User: A phenylalanine on a loop marks this site on a DUF4844 domain-containing protein from Bacteroidota.

The target is: MIKKVFYLLIFSMFLCCGQSQVAKDSIDMTKYDTFINKEKFRQDPTSFYPGISDPKLLPVLSEKINQAAVDFKNISLNNPTEEKYQGKIREGLNRFSDIYLKLDTEDREKICSYFEELMDIAGVESSGGLLNDFMYGFDPAKKM

The starting 76-residue minibinder is: PPRPPRWFREESSEPDAIVYARLLIEVAPKRAAQAAANGQDPRDFAREYLAFERARFDGYPEAQELFDRLSAELLA

The predicted pose of the binder on its target:
Amino acid sequence: MIKKVFYLLIFSMFLCCGQSQVAKDSIDMTKYDTFINKEKFRQDPTSFYPGISDPKLLPVLSEKINQAAVDFKNISLNNPTEEKYQGKIREGLNRFSDIYLKLDTEDREKICSYFEELMDIAGVESSGGLLNDFMYGFDPAKKM
Amino acid sequence: PPRPPRWFREESSEPDAIVYARLLIEVAPKRAAQAAANGQDPRDFAREYLAFERARFDGYPEAQELFDRLSAELLA
Repeated sequence: MIKKVFYLLIFSMFLCCGQSQVAKDSIDMTKYDTFINKEKFRQDPTSFYPGISDPKLLPVLSEKINQAAVDFKNISLNNPTEEKYQGKIREGLNRFSDIYLKLDTEDREKICSYFEELMDIAGVESSGGLLNDFMYGFDPAKKM
Repeated sequence: PPRPPRWFREESSEPDAIVYARLLIEVAPKRAAQAAANGQDPRDFAREYLAFERARFDGYPEAQELFDRLSAELLA
């Protein structure tokens, strides 16, 4: 509980101070290169993450994730705004549309966590609901 | 402690969390089967997996109740 309140207070301060503006000179651009070069979807037993459900998807999933990182990097170099980042989150998530039905729940969650990593690099607080929408795909009431 | 994604805790509604609870219950048998293929006890694995994921629904009382009920049924 105390750690959750601490994180909420930190995010609130960022929300108040930088909501409408993302300072370019505070962004560590080498983090994008590190992100692009690291192995994606590696299993992690400590979080019960088993890796990608279908290993044949690994190259295409990694490429789609890395394209989002390139898009974020370009925004960070060229007058960054939250709206520009959210536009590239939407575009990046749309790249998964052709394989969405081949992804299981944990694949989709891992994809969302990679977009959160990019948001953390860029200093973007909110996806504007785009990650939530991607995770569930449609109105829960209609799915039921 | 369980580590729900930030987007889940800040952006998910109770109906969203209910959908997610059902999705996790559907995944658990697949994870247990993979654990069995790796020489682990599938029932013990499923129990640990579901216990790990349960805290994700703190703050979502309807989803957590559903998750608990479906977990108990799965492990019966």

How are its variants judged?

Advisor: Each design is compared with the parent sequence, the best so far, and only a better one replaces it. All structures and binding effects here are computed, not measured.

User: Binder S12 hydrogen-bonds to target N132, and binder F52 rests against that phenylalanine, F48. What does S12->N + F52->Y do?

Advisor: Predicted affinity rises sharply, making this the parent sequence. N12 adds a hydrogen bond to target Y136, while Y52 covers target S47 and F48. Either broadened contact could explain the gain.

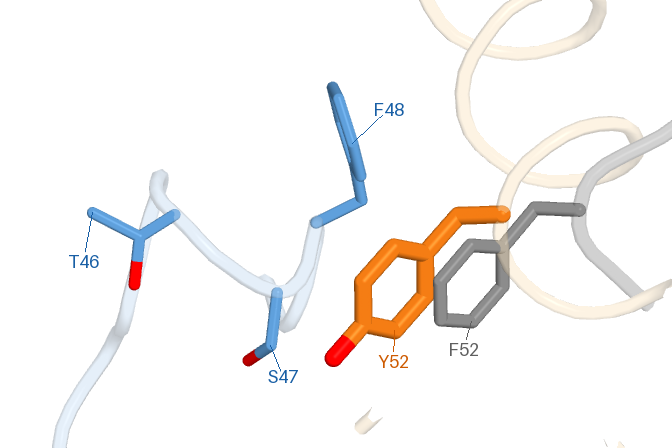
F52->Y near target S47 and F48, with the old side chain gray, the new orange and target residues blue. Dashes in these pictures mark polar contacts in a single prediction; a bond that most other predictions lack is treated as absent in the text.

User: P5->I + R6->Q + N38->Q? P5 grazes the target, R6 bonds with target E116, D120 and E125, and N38 has no stable partner.

Advisor: It underperforms badly in silico. I5 and Q6 hold nothing, and Q38 only brushes the target. Losing arginine's salt bridge to D120 probably hurts.

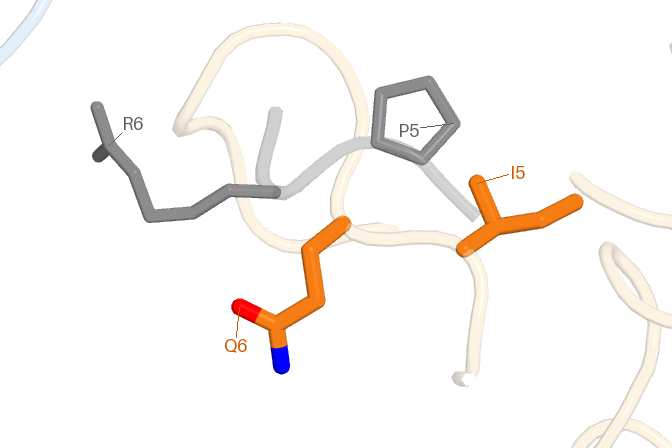
R6->Q and P5->I, with the old binder overlaid on the new pose and no target residue close enough to draw.

User: N12->F + L23->Y + E48->W? N12 bonds to target N132 and Y136; the others touch target T105 and F48, respectively.

Advisor: Predicted affinity falls steeply. No reliable pose emerges, perhaps because three bulky rings crowd the interface.

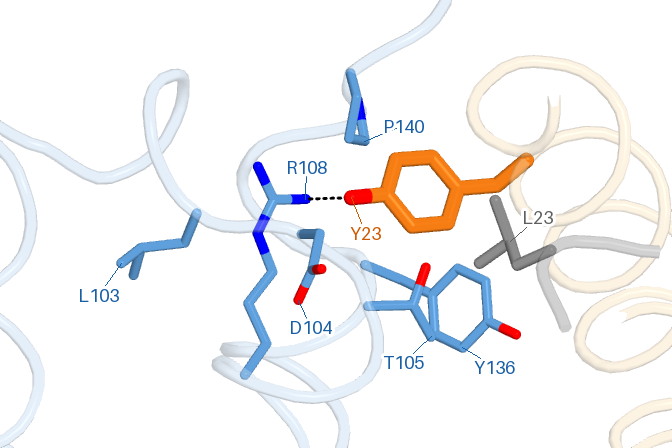
L23->Y near target T105 and R108.

User: What about N12->S + Y20->M, where Y20 lies against target E109, M135 and Y136?

Advisor: This outperforms in silico and is carried forward. S12 keeps both hydrogen bonds, and M20 touches just Y136. Flexible methionine may fit more comfortably, and asparagine appears dispensable.

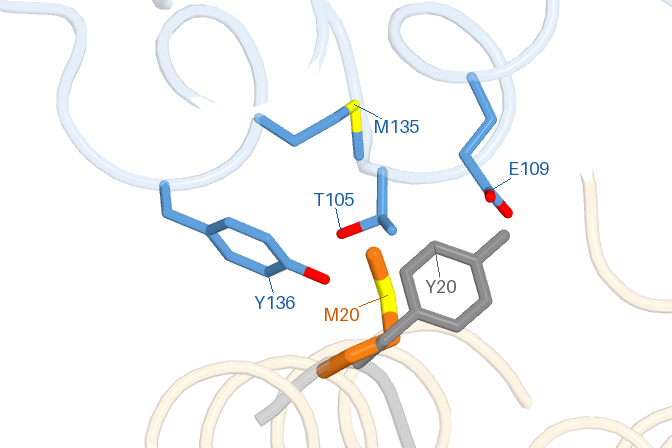
Y20->M near target E109, M135 and Y136.

User: D44->E + E48->A? Only E48 has a steady contact, with target F48.

Advisor: Predicted affinity falls. A48 still meets F48, but binder Y49 loses its hydrogen bond to target E106. The contacts offer no clear cause.

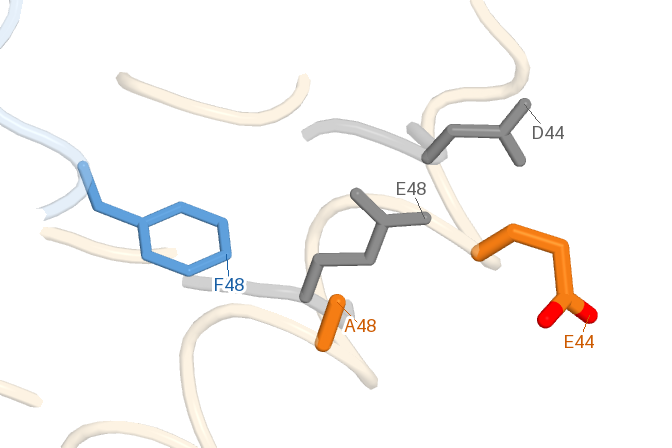
E48->A and D44->E with target F48.

User: W7->M + R31->E? W7 nestles among target C112, L131, M135 and Y136, while R31 pairs with target D104 and D107.

Advisor: The design underperforms severely in silico, with no dependable pose. Plausibly, methionine underfills the hydrophobic patch and glutamate repels the aspartates.

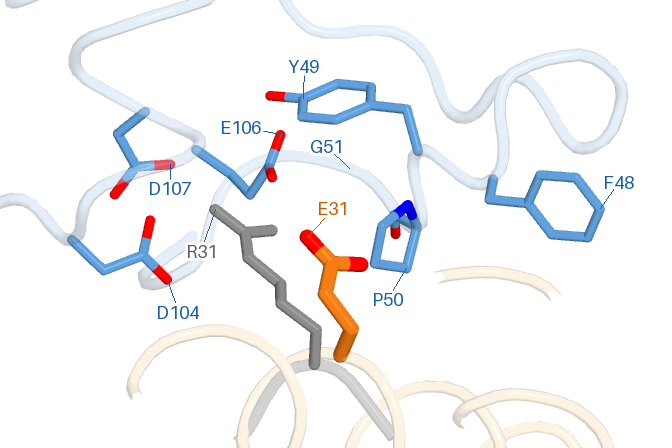
R31->E, overlaid on the parent's pose, near target D104, E106 and D107.

User: R3->Q + E48->D + R56->I? R3 is free, E48 touches target F48, and R56 pairs with target E109.

Advisor: There is a fall in predicted affinity. D48 keeps its contact, but I56 merely skims E109, suggesting the salt bridge matters.

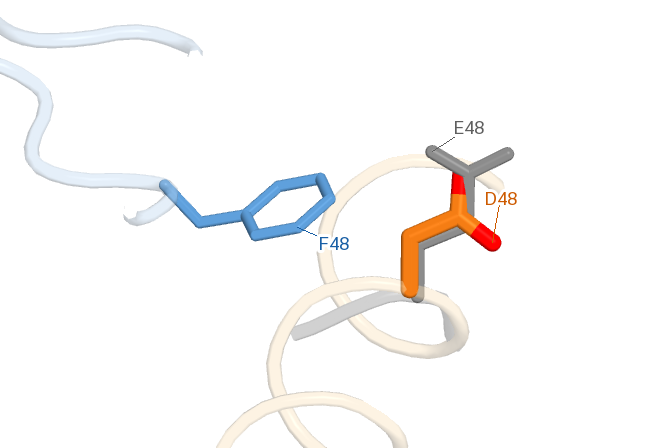
E48->D beside target F48.

User: How about E11->I + M20->K + E48->W? These contact target N132, Y136 and F48, respectively.

Advisor: It underperforms heavily in silico and cannot be placed with confidence. Burying lysine's charge may be costly, though either other mutation could contribute.

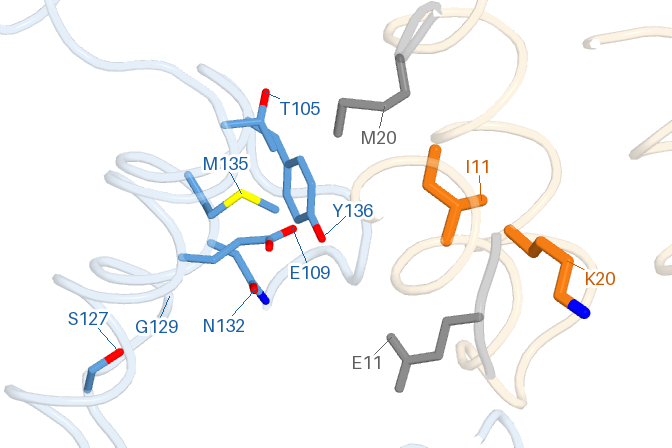
E11->I and M20->K near target N132, M135 and Y136.

User: L23->K + R31->K + E53->R? L23 touches target T105, R31 pairs with the two aspartates, and E53 sits near target E106 and E109.

Advisor: Predicted affinity rises, giving a new parent sequence. R53 forms a salt bridge with E106 and bonds to the target backbone at S47 and F48. K31 retains target D104, and K23 retains T105 despite nearby target R108. Turning repulsion into attraction at 53 is a likely contributor, though it is not isolated.

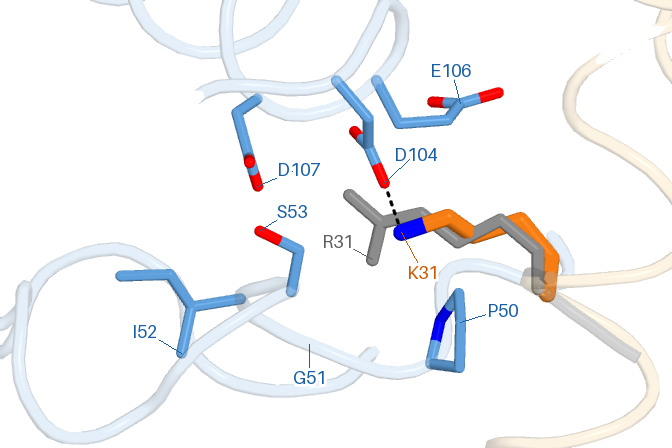
R31->K near target P50, D104 and E106.

User: D16->P + Y52->F? D16 leans on target Y136, and Y52 on target S47 and F48.

Advisor: In silico, it underperforms by a wide margin. F52 keeps both contacts, P16 meets target N132, and binder S12 loses its bond to Y136. Proline may disturb the second helix, or the tyrosine hydroxyl may matter.

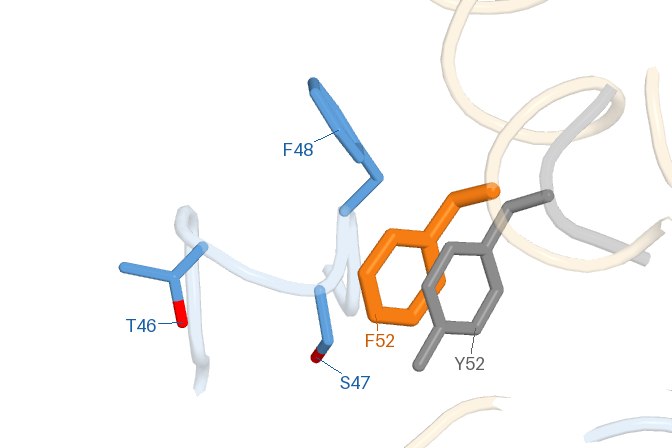
Y52->F near target S47 and F48.

User: E11->G + V19->A + K31->I? E11 contacts target G129 and N132, V19 touches target Y136, and K31 pairs with target D104.

Advisor: Predicted affinity falls. G11 and A19 largely let go, and I31 keeps only target P50, so lost packing and charge may both count.

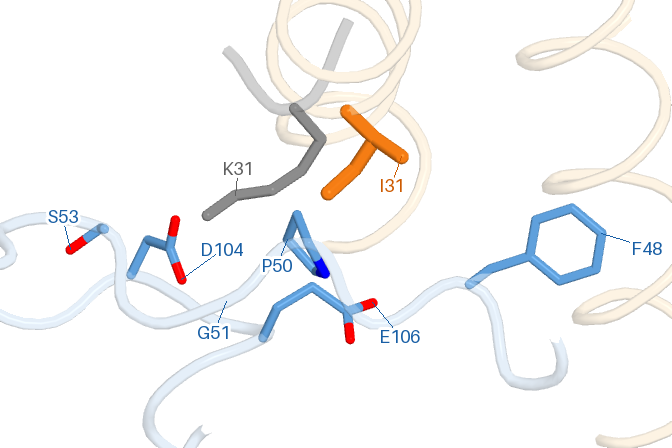
K31->I near target P50 and D104.

User: And Q34->R + R53->G? Q34 touches target P50 and bonds to the backbone of target I52; R53 holds target S47, F48 and E106.

Advisor: A large fall in predicted affinity follows. R34 keeps only P50 and G53 reaches nothing, probably loosening the grip on this target loop.

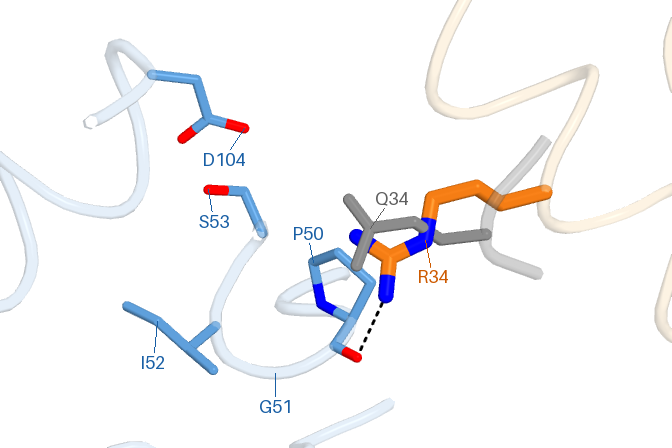
Q34->R near target P50 and I52.

User: M20->L + L24->T + K31->V? M20 touches target Y136, L24 grazes target T105, E106 and E109, and K31 pairs with target D104.

Advisor: This one greatly underperforms in silico. L20 still meets Y136, but T24 loses contact and V31 cannot form the salt bridge, which likely contributes.

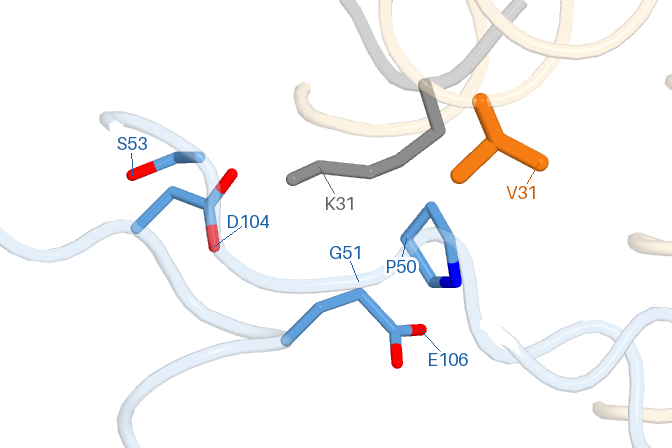
K31->V near target P50, D104 and E106.

User: L24->E + Y49->Q + R53->A? L24 skims target E109, while Y49 and R53 both engage target F48 and E106.

Advisor: Predicted affinity falls sharply. The pose shifts, Q49 keeps only F48, A53 loses contact, and E24 faces E109. Adding negative charge while removing positive charge presumably suits this acidic surface poorly.

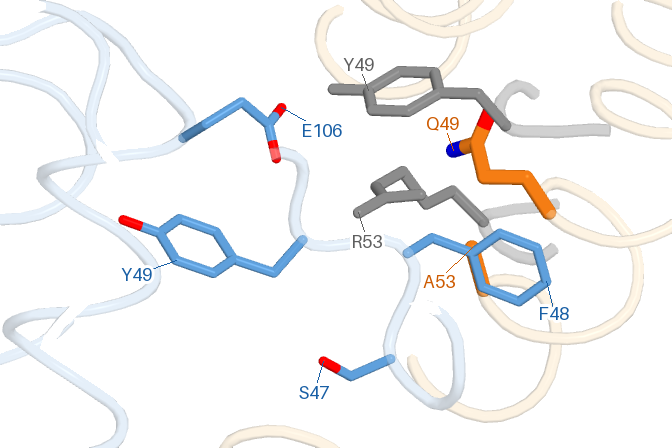
R53->A and Y49->Q near target F48 and E106.

User: E48->L + Y49->G? Both touch target F48, and Y49 hydrogen-bonds to target E106.

Advisor: Predicted affinity is essentially unchanged, so the parent sequence stays. L48 rests on F48, which G49 hardly reaches. The tyrosine seems dispensable, unless leucine or new packing elsewhere compensates.

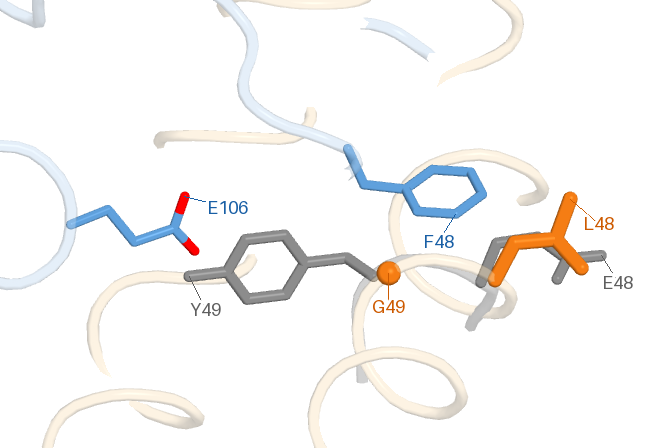
Y49->G and E48->L near target F48 and E106.

User: Q34->E + E48->A? Q34 contacts target P50 and I52, and E48 touches target F48.

Advisor: It underperforms in silico. A48 keeps its contact, but E34 loses the I52 backbone bond, perhaps because glutamate lacks glutamine's hydrogen-bond donor.

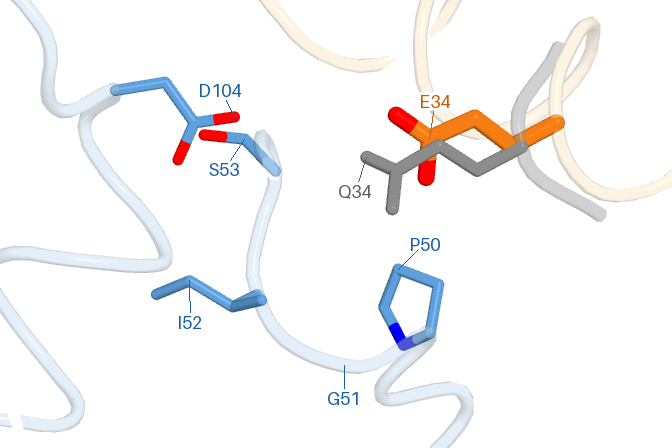
Q34->E near target P50, I52 and S53.

User: P5->L + R53->H? P5 brushes target E109 and E116, and R53 links target E106 with the loop backbone.

Advisor: The fall in predicted affinity is steep. L5 has no lasting contact, and H53 scarcely reaches E106. Histidine is probably too short and too weakly charged to replace arginine.

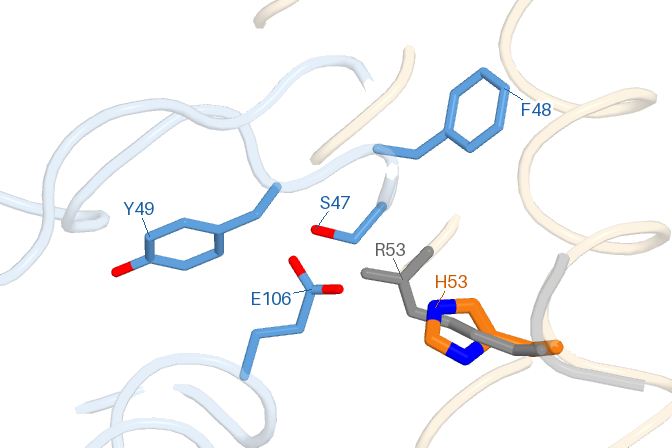
R53->H near target S47, F48 and E106.

User: W7->Y + K31->M? W7 fills the hydrophobic patch that includes target Y136, and K31 pairs with target D104.

Advisor: It underperforms substantially in silico. Y7 gains a hydrogen bond to target E109 but misses Y136, while M31 keeps its packing without the salt bridge. The smaller ring and missing charge may share the blame.

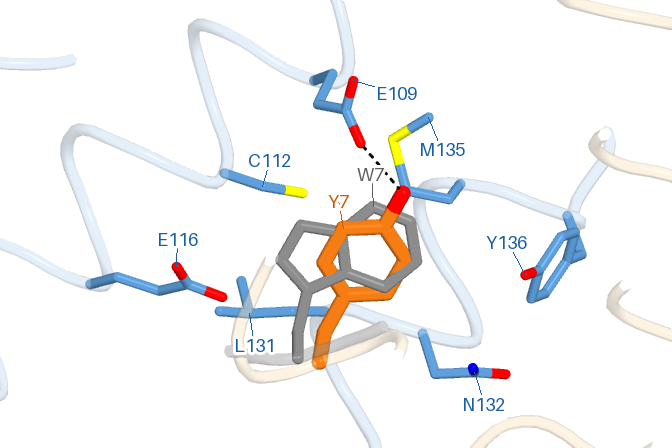
W7->Y near target E109, C112, M135 and Y136.

User: Which design is best overall?

Advisor: The one carrying Y20->M + L23->K + R31->K + F52->Y + E53->R, which far outperforms the start in silico and has a confidently predicted interface.

Its sequence is: PPRPPRWFREESSEPDAIVMARKLIEVAPKKAAQAAANGQDPRDFAREYLAYRRARFDGYPEAQELFDRLSAELLA

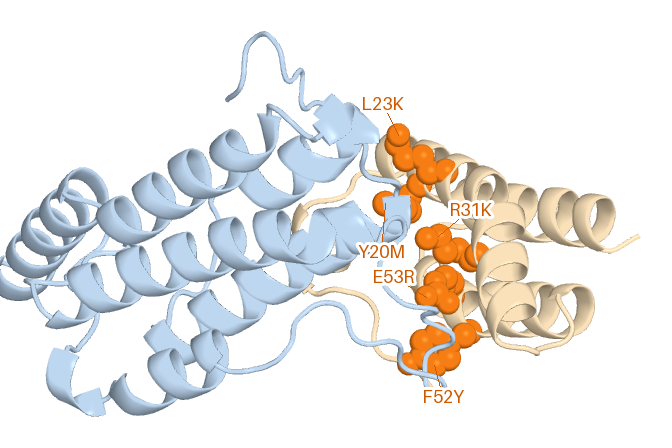
The whole final complex, with the target pale blue, the binder pale orange and side chains differing from the start as orange spheres.

User: What does this target want from a binder?

Advisor: The predictions favor two packed patches supported by positive charges, although individual roles are inferred because the mutations come in groups.

At one patch, they favor a large aromatic, binder W7, against target C112, L131, M135 and Y136. Binder V19 and M20 add hydrophobic cover, and a small polar residue at 12 supplies hydrogen bonds. At the other, binder Y52 lies on target S47 and F48, while the amide of binder Q34 bonds to the loop backbone.

The target's acids call for long, basic side chains: binder R6, K31, R53 and R56 pair with target D120, D104, E106 and E109, respectively. Binder position 49 appears more forgiving.

The predictions disfavor designs that shrink W7, neutralize those basic residues, put acids at binder positions 24, 31, 34 or 53, or introduce proline at 16 or tryptophan at 48.